# Nanobody design against a bacterial archease domain-containing protein

Target, a bacterial archease domain-containing protein (possibly a single domain of it): MSANIEPIDHDADAGFEITADSLPELFRAAALGMLDIILDRRKLESRTTRLVAVENESADLLLVDFLSEILSVVQGDRFGMFDIEMGEVTEKLAIAEVSGQRGIPMDAVKTEIKQVTYHQLKTEKNKTGQWVARVIFDL

Starting nanobody, numbered sequentially along the chain: EVQLVESGGGVVQPGGSLRLSCVASRILTDEDDMAWYRQTPGNQRDWLATIDGRGKPYYADSVKGRFTVSRDNAKNTVYLQMNSLRPEDTALYYCRDVNDNYWGQGTLVTVSS

Backbone model:
């Protein structure tokens, strides 16, 4: 079981498409993919854990809320996120435990994301039973 | 380090109610996220409910509408109110500190005629 992530070239924005065998793997891959845009995780340590929990009406909206909450924790609270462990993930609920450190070293910062967008948003099961998502970020 | 002690378990008939308590050995604040799990013999622990530091609850579908999680930080306590209990709710119930990954020892709930 695995996930594959491919970048999307979209003007001045960033994004990717993910294929995964399960919803938890899809959400984990999306979170780590977003983190790799904003942070050099090799310069961070796992010292403490934060809860990330979101609810919404559909998998699309849920994924946007999930990534937006992680973005708020990292950029808003200045939490140097190292890794993520998924808990319960359904099409309407995602719970995860993000591990990392308080504070982000200056040399760990790569770029900032202004927001997770709804542009060309896709989260669906394909014909082979895998989950596919597309996410575009506003830089 | 923290110790968590669950209590309030017991034997109850179907349709009955129980209130579980989880007392922490340290002060709980708005930064402490707490959760309830249960386990039957031979199975993994099942997540039931989480209450974040600010008091917002999240529930597994299997208990939504029947169970209510709450907290009283002044008493270092988290509660699980269990209503409309069914025989399949019979289990050992655990409290967990999500941020530091500490578990209590559990309190047994038996729902039987």
């Amino acid at each position: 079981m695995s996930a594959n992530i491919e970048p999307i070239d979209h003007d001045a924005d960033a994004g990717f498409e993910i294929t995964a065998d399960s919803l938890p793997e899809l959400f984990r891959a999306a979170a780590l993919g977003m983190l790799d845009i904003i942070l050099d995780r090799r310069k961070l340590e796992s010292r403490t854990t934060r809860l990330v929990a979101v609810e919404n009406e559909s998998a699309d909206l849920l994924l946007v809320d999930f990534l937006s909450e992680i973005l708020s924790v990292v950029q808003g609270d200045r939490f140097g996120m190292f890794d993520i462990e998924m808990g319960e993930v359904t099409e309407k609920l995602a719970i995860a435990e993000v591990s990392g450190q308080r504070g982000i070293p200056m040399d760990a910062v790569k770029t900032e994301i202004k927001q997770v967008t709804y542009h060309q948003l896709k989260t669906e099961k394909n014909k082979t039973g895998q989950w596919v998502a597309r996410v575009i970020f506003d830089l | 380090e923290v110790q968590l002690v669950e209590s309030g378990g017991g034997v109850v008939q179907p349709g009955g109610s129980l209130r579980l308590s989880c007392v922490a050995s340290r002060i709980l604040t708005d930064e402490d996220d707490m959760a309830w799990y249960r386990q039957t013999p031979g199975n993994q622990r099942d997540w039931l409910a989480t209450i974040d530091g600010r008091g917002k609850p999240y529930y597994a579908d299997s208990v939504k509408g029947r169970f209510t999680v709450s907290r009283d930080n002044a008493k270092n306590t988290v509660y699980l109110q269990m209503n409309s209990l069914r025989p399949e709710d019979t289990a050992l119930y655990y409290c967990r500190d999500v941020n530091d990954n500490y578990w209590g020892q559990g309190t047994l709930v038996t729902v039987s005629s």

All structures, and all gains, losses and ties in binding, were computed rather than measured.

## Step 1: p.Asp33Leu/p.Asn99Leu

The starting nanobody served as the first reference. Its Asp33 (CDR1) packed against target Leu51, and its Asn99 (CDR3) hydrogen-bonded to the backbone of target Thr49. With both changed to leucine, interaction with the target was predicted to be strongly disfavoured. No reliable pose emerged. Leucine's side chain cannot hydrogen-bond, which may have mattered, but neither change was isolated.

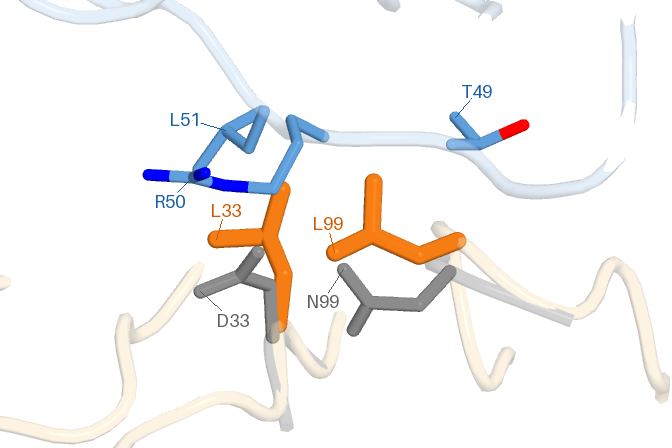
Binder p.Asp33Leu/p.Asn99Leu laid onto the earlier pose near target Thr49, Arg50 and Leu51, with old side chains gray, new ones orange and target residues blue. Only one of the repeated predictions is pictured each time, with dashes for its possible hydrogen bonds; only those that persist from model to model count as bonds in the text.

## Step 2: p.Asp33Tyr

Binder Asp33, beside target Leu51, was next changed on its own. Against the reference, p.Asp33Tyr was predicted to lose heavily on binding. The variant could not be placed with confidence, suggesting that the site needed aspartate's small size, its charge, or both.

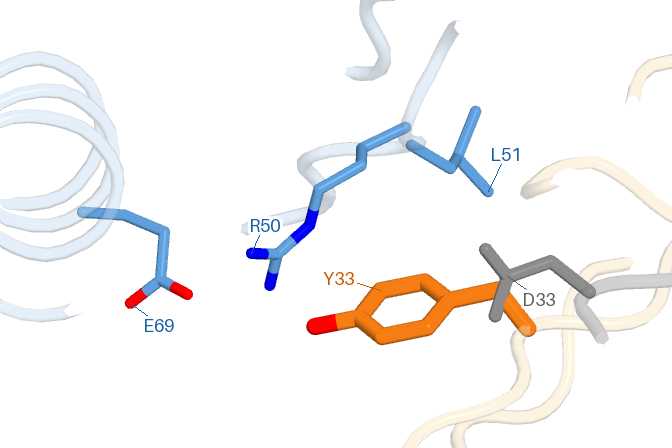
Binder p.Asp33Tyr with target Arg50, Leu51 and Glu69.

## Step 3: p.Val98Glu

Logged p.Val98Glu, at a CDR3 valine that rested against target Glu97. Predicted affinity for the target: much worsened. No dependable binding geometry was found. A carboxylate so near the target's own could have been repelled.

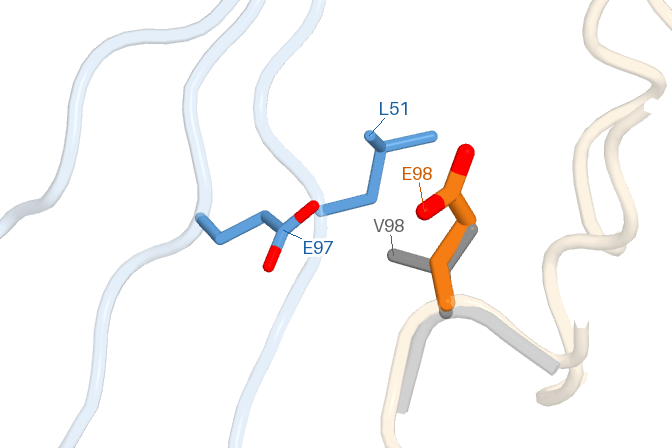
Binder p.Val98Glu laid onto the earlier pose, with target Leu51 and Glu97.

## Step 4: p.Val98Lys

The same binder valine, next to target Glu97, became a positively charged lysine. The computed verdict was strongly destabilizing for binding. The pose was again uncertain. Since both charges failed, repulsion alone was an insufficient explanation, and long, charged side chains probably fitted poorly here.

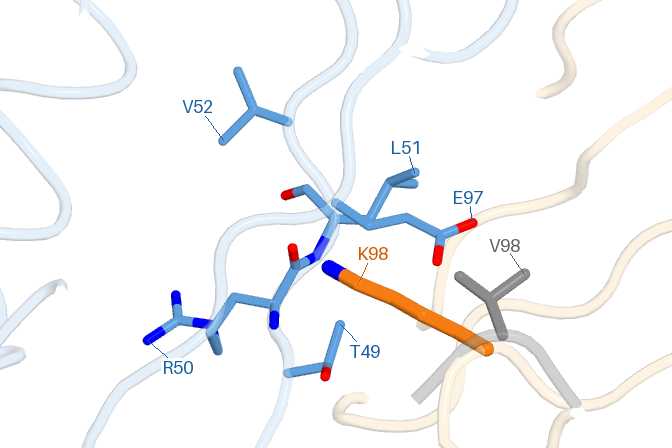
Binder p.Val98Lys laid onto the earlier pose, with target Thr49, Leu51 and Glu97.

## Step 5: p.Thr50Trp/p.Asp52Ile

In CDR2, Thr50 packed against target Leu51, while Asp52 only grazed it. Predicted binding of p.Thr50Trp/p.Asp52Ile versus the reference: stronger. The variant became the new reference.

Trp50 covered target Leu51, Ile95 and Ala96, and Ile52 lay against target Leu51, Val52 and Ala53. Binder Asp33 gained a hydrogen bond to the backbone of target Leu51, and binder Lys56 a salt bridge to target Glu55. Framework Trp47 traded packing against target Glu88 for a hydrogen bond to it, while binder Val98 left target Glu97. Burying the nonpolar faces of the target's strands probably drove the gain, though the credit belonged to the pair.

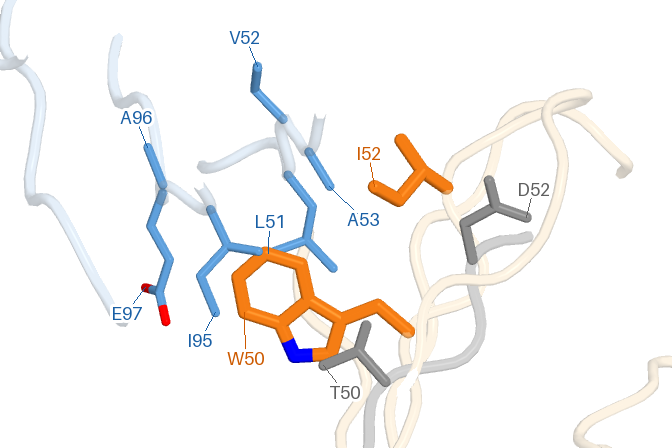
Binder p.Thr50Trp/p.Asp52Ile with target Leu51, Val52, Ala53, Ile95 and Ala96.

## Step 6: p.Val98Ala

Binder Val98, which now touched target Thr49 and Leu51, was shortened to alanine. The p.Val98Ala variant was predicted to bind more strongly and was carried forward as the reference. Ala98 kept only the contact with target Leu51, so added packing did not explain the gain. A smaller side chain may have let CDR3 settle more closely, consistent with the poor results for glutamate and lysine.

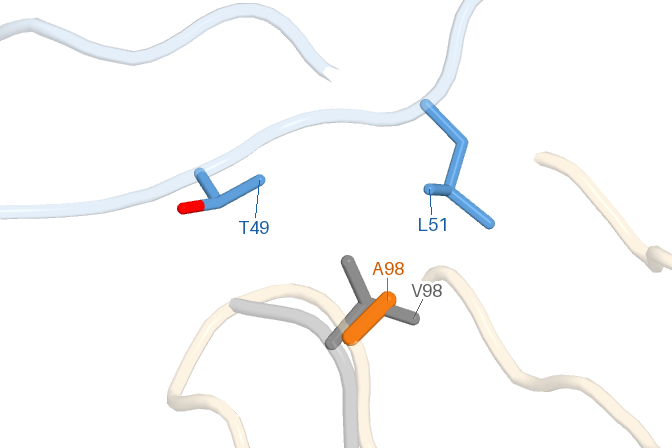
Binder p.Val98Ala with target Thr49 and Leu51.

## Step 7: p.Tyr58Asn

Tyr58 in CDR2 lay along target Ala53, Val54 and Glu55 and hydrogen-bonded to the backbone of that alanine. Under p.Tyr58Asn, the modelled interaction was strongly disfavoured. Asn58 reached only target Ala53, without the hydrogen bond, and the salt bridge from binder Lys56 to target Glu55 disappeared. Asparagine was probably too small to cover this stretch of strand.

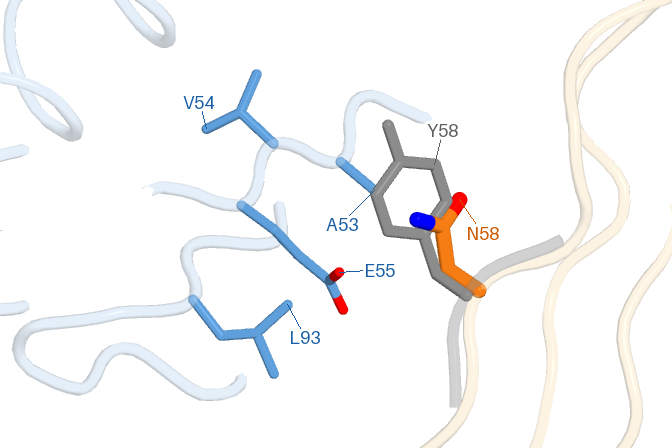
Binder p.Tyr58Asn with target Ala53, Val54 and Glu55.

## Step 8: p.Tyr58Phe

This change removed only the hydroxyl from binder Tyr58, the residue bonded to the backbone of target Ala53. Against the reference, p.Tyr58Phe roughly tied on predicted binding, and tyrosine was retained. Phe58 lost the hydrogen bond but still covered target Ala53, Val54 and Glu55. The ring therefore seemed to supply most of this position's value.

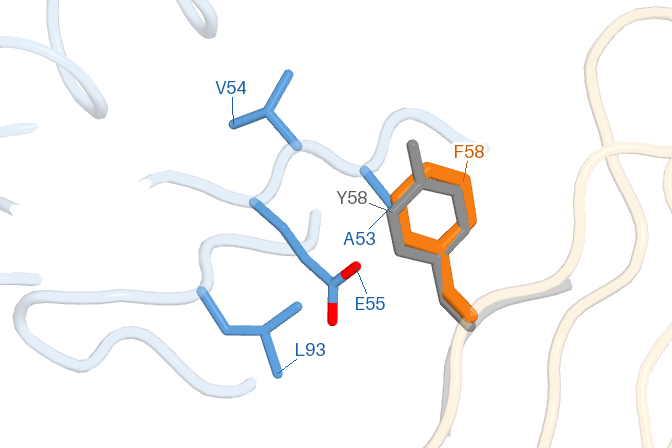
Binder p.Tyr58Phe with target Ala53, Val54 and Glu55.

## Step 9: p.Ile52Lys/p.Asn99Asp

Binder Ile52 covered target Leu51, Val52 and Ala53. Binder Asn99 hydrogen-bonded through its backbone to target Thr48 and Thr49, and through its side chain to the latter's backbone. With p.Ile52Lys/p.Asn99Asp logged, expected affinity fell sharply. No trustworthy pose remained. Lysine brought charge to a nonpolar patch and aspartate lacked asparagine's hydrogen-bond donor, so either could have been responsible.

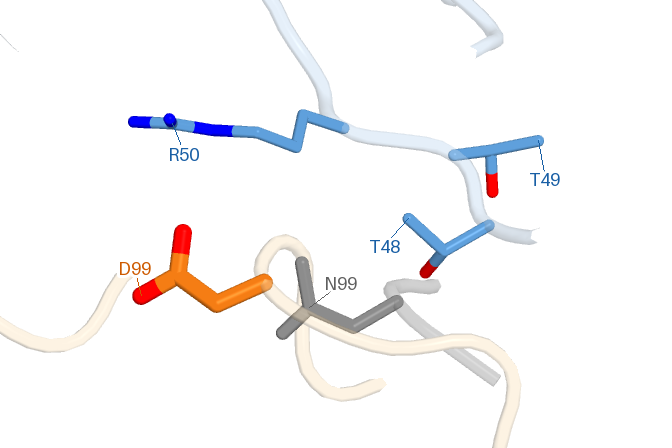
Binder p.Asn99Asp with target Thr48, Thr49 and Arg50.

## Step 10: p.Ile52Met/p.Ala98Ile

Both changes were nonpolar, replacing binder Ile52, on target Leu51 through Ala53, and binder Ala98, on target Leu51. Computed verdict: strongly destabilizing for binding.

Met52 touched only target Leu51, while Ile98 added target Thr49. Binder Trp47 lost its hydrogen bond to target Glu88 and its contact with target Leu93, and binder Tyr58 lost its hydrogen bond. Such scattered losses suggested that the nanobody had shifted, through poorer fit at 52, renewed bulk at 98, or both.

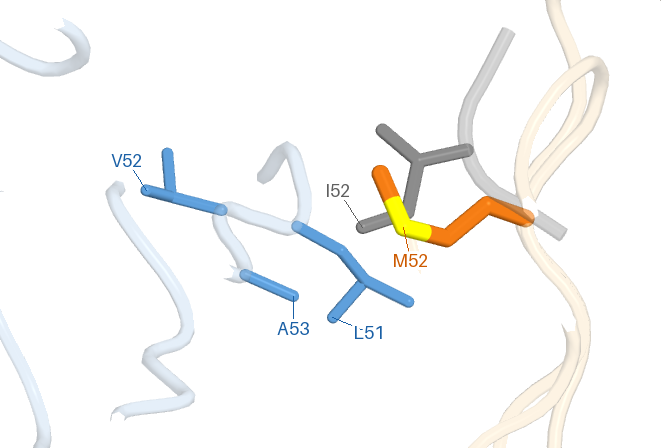
Binder p.Ile52Met with target Leu51, Val52 and Ala53.

## Step 11: p.Ala35Ser/p.Ile52Val

Ala35 in CDR1 just brushed target Leu51, whereas binder Ile52 spanned target Leu51 through Ala53. Relative to the reference, the pair of changes gave weaker predicted binding. Ser35 made no lasting contact, and Val52 kept only target Leu51. Valine, one carbon shorter, perhaps lacked the necessary reach, although the serine could also have contributed.

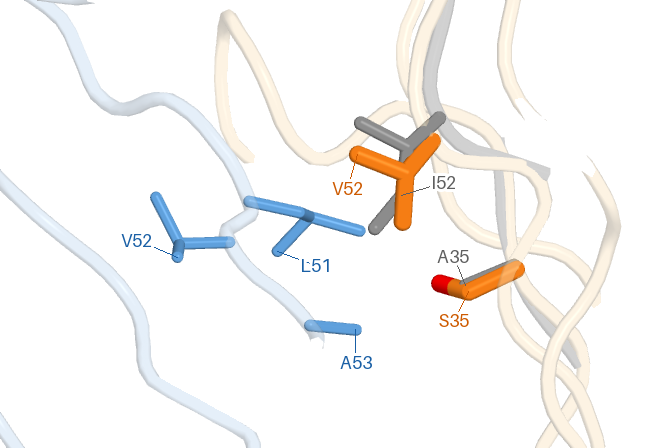
Binder p.Ala35Ser/p.Ile52Val with target Leu51, Val52 and Ala53.

## Step 12: p.Asp33Lys/p.Tyr58Trp

Binder Asp33 packed against target Leu51 and bonded to its backbone, while binder Tyr58 lined target Ala53 through Glu55. The double variant was expected to bind far less strongly. Its placement on the target was unresolved. Lysine could not accept a hydrogen bond as aspartate could, and tryptophan may have been too bulky, but their effects were not separated.

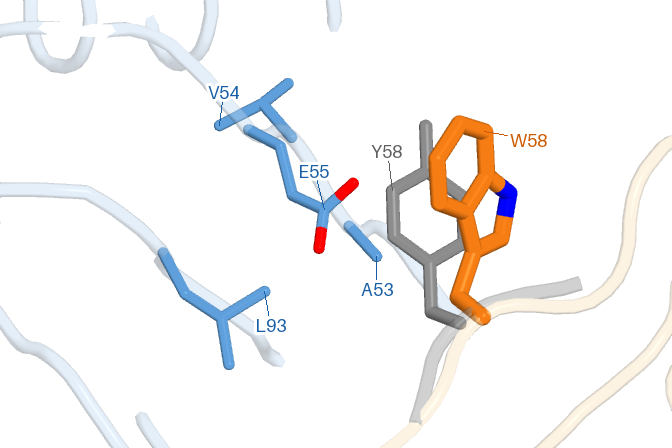
Binder p.Tyr58Trp laid onto the earlier pose, with target Ala53, Val54, Glu55 and Leu93.

## Step 13: p.Trp50Ile/p.Tyr59His

Binder Trp50 contacted target Leu51, Ile95 and Ala96, and Tyr59 in CDR2 skimmed target Leu93. Under these two changes, interaction was predicted to be heavily disfavoured. Ile50 held target Leu51 and Ile95 but missed Ala96, while His59 stayed as marginal as tyrosine. Losing the broad indole ring seemed the likelier cause, though this was not isolated.

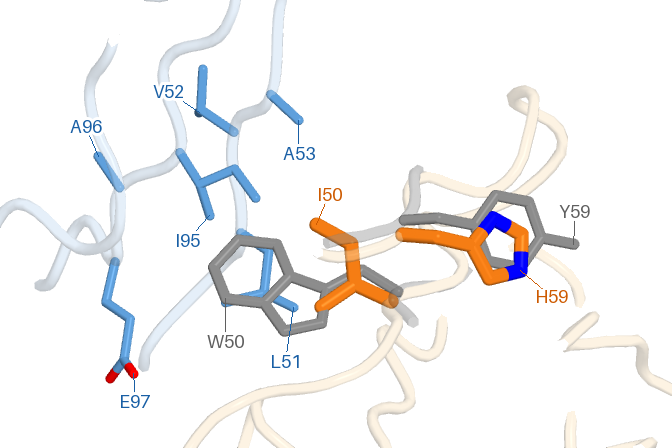
Binder p.Trp50Ile/p.Tyr59His with target Leu51, Ile95 and Ala96.

## Step 14: p.Asp33Leu/p.Asp100Asn

Binder Asp33 was hydrogen-bonded to the backbone of target Leu51, whereas Asp100 in CDR3 hardly met target Thr48. Against the reference, this variant lost by a wide margin on computed binding. It yielded no credible pose. Leucine's inability to make that bond was a plausible cause, and every replacement of Asp33 had fared poorly, but a role for Asn100 remained possible.

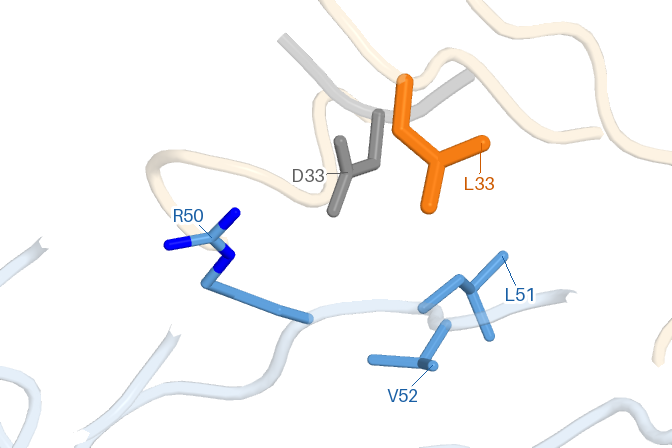
Binder p.Asp33Leu with target Arg50, Leu51 and Val52.

## Step 15: p.Trp50Phe/p.Asn99Lys

Logged p.Trp50Phe/p.Asn99Lys, altering the binder's ring on target Leu51, Ile95 and Ala96 and its hydrogen-bonding link to target Thr48 and Thr49. Predicted affinity: worsened.

Phe50 fell short of target Ala96. Lys99 kept the backbone bond to target Thr48, lost those to Thr49, and approached the like-charged target Arg102. Binder Trp47 also lost its bond to target Glu88. A new salt bridge from binder Asp33 to target Arg50, and packing of binder Ala98 against target Thr49, apparently did not compensate. Either change could have caused the decline.

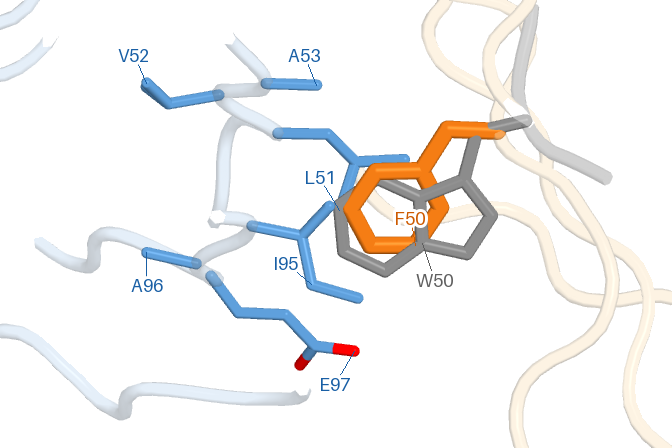
Binder p.Trp50Phe with target Leu51, Ile95 and Ala96.

## Step 16: p.Trp50Tyr

Binder Trp50, spanning target Leu51, Ile95 and Ala96, was here changed alone. The modelled verdict was destabilizing for binding. Like isoleucine and phenylalanine, tyrosine retained target Leu51 and Ile95 but not Ala96, and the bond from binder Trp47 to target Glu88 vanished. Aromatic character was apparently insufficient without the reach of tryptophan's fused rings.

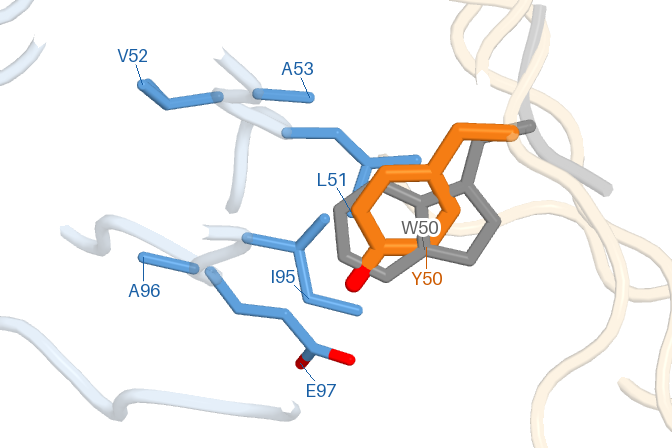
Binder p.Trp50Tyr with target Leu51, Ile95 and Ala96.

## Step 17: p.Ile52Tyr

Binder Ile52 sat against target Leu51, Val52 and Ala53. Expected binding of p.Ile52Tyr versus the reference: much weaker. The complex could not be modelled confidently. The large ring probably did not fit. Together with the lysine, methionine and valine variants, this suggested a site selective for shape as well as hydrophobicity.

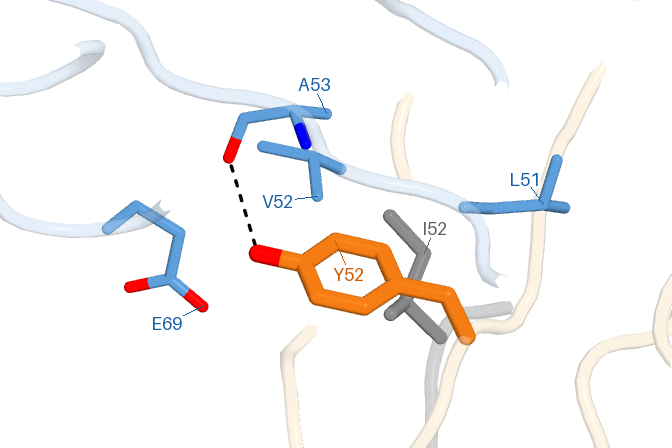
Binder p.Ile52Tyr with target Leu51, Val52, Ala53 and Glu69.

## Step 18: p.Tyr59Arg/p.Asp100Phe

Binder Tyr59 and Asp100 made only glancing contact with target Leu93 and Thr48, respectively. The p.Tyr59Arg/p.Asp100Phe variant was predicted to bind less strongly. Neither new side chain engaged the target steadily. The contacts did not explain the loss, which may have reflected altered loop conformations.

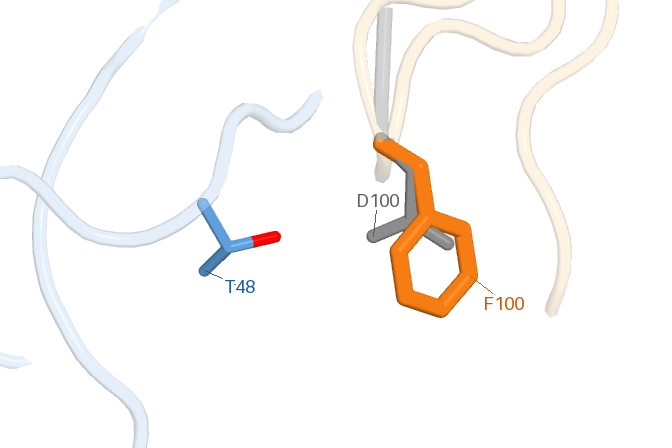
Binder p.Asp100Phe with target Thr48.

## Final design and what the target wants

The best design was the reference from step 6, carrying p.Thr50Trp/p.Asp52Ile/p.Val98Ala. It had a confidently modelled interface and far better predicted binding than the start.

Final nanobody: EVQLVESGGGVVQPGGSLRLSCVASRILTDEDDMAWYRQTPGNQRDWLAWIIGRGKPYYADSVKGRFTVSRDNAKNTVYLQMNSLRPEDTALYYCRDANDNYWGQGTLVTVSS

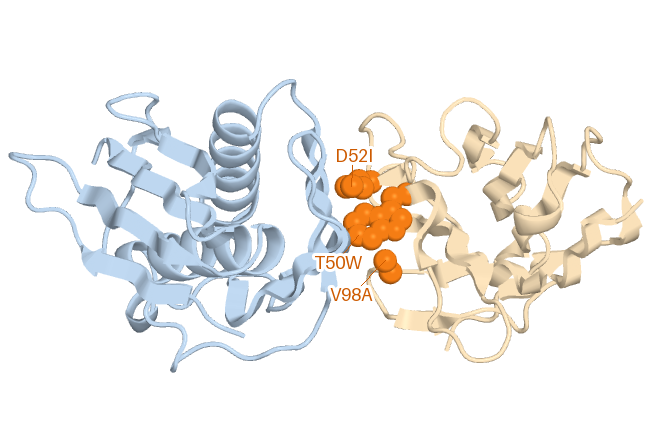
The whole final complex, with the target pale blue, the binder pale orange and the side chains of p.Thr50Trp/p.Asp52Ile/p.Val98Ala as orange spheres.

The predictions favoured well-fitted nonpolar coverage of the target's strands around Leu51, Ala53 and Ile95. On the binder, that meant tryptophan at 50 to reach target Ala96, isoleucine at 52, tyrosine or phenylalanine at 58, and a small alanine at 98. Framework Trp47, never varied, added packing against target Leu93 and Ile95 and a hydrogen bond to target Glu88.

They also favoured keeping binder Asp33 and Asn99, which hydrogen-bonded to the target backbone, although Asn99 was only changed alongside other residues. Salt bridges joined binder Lys56 and Lys64 to target Glu55, and binder Arg96 to target Glu97. Their individual value went untested, as did the cost of binder Asp61 lying near the like-charged target Glu88.

The predictions argued against charge or bulk at binder position 98, anything smaller than tryptophan at 50, a small polar residue at 58, and the replacements tried for Asp33 and Ile52, with the caution that many of these came in paired changes.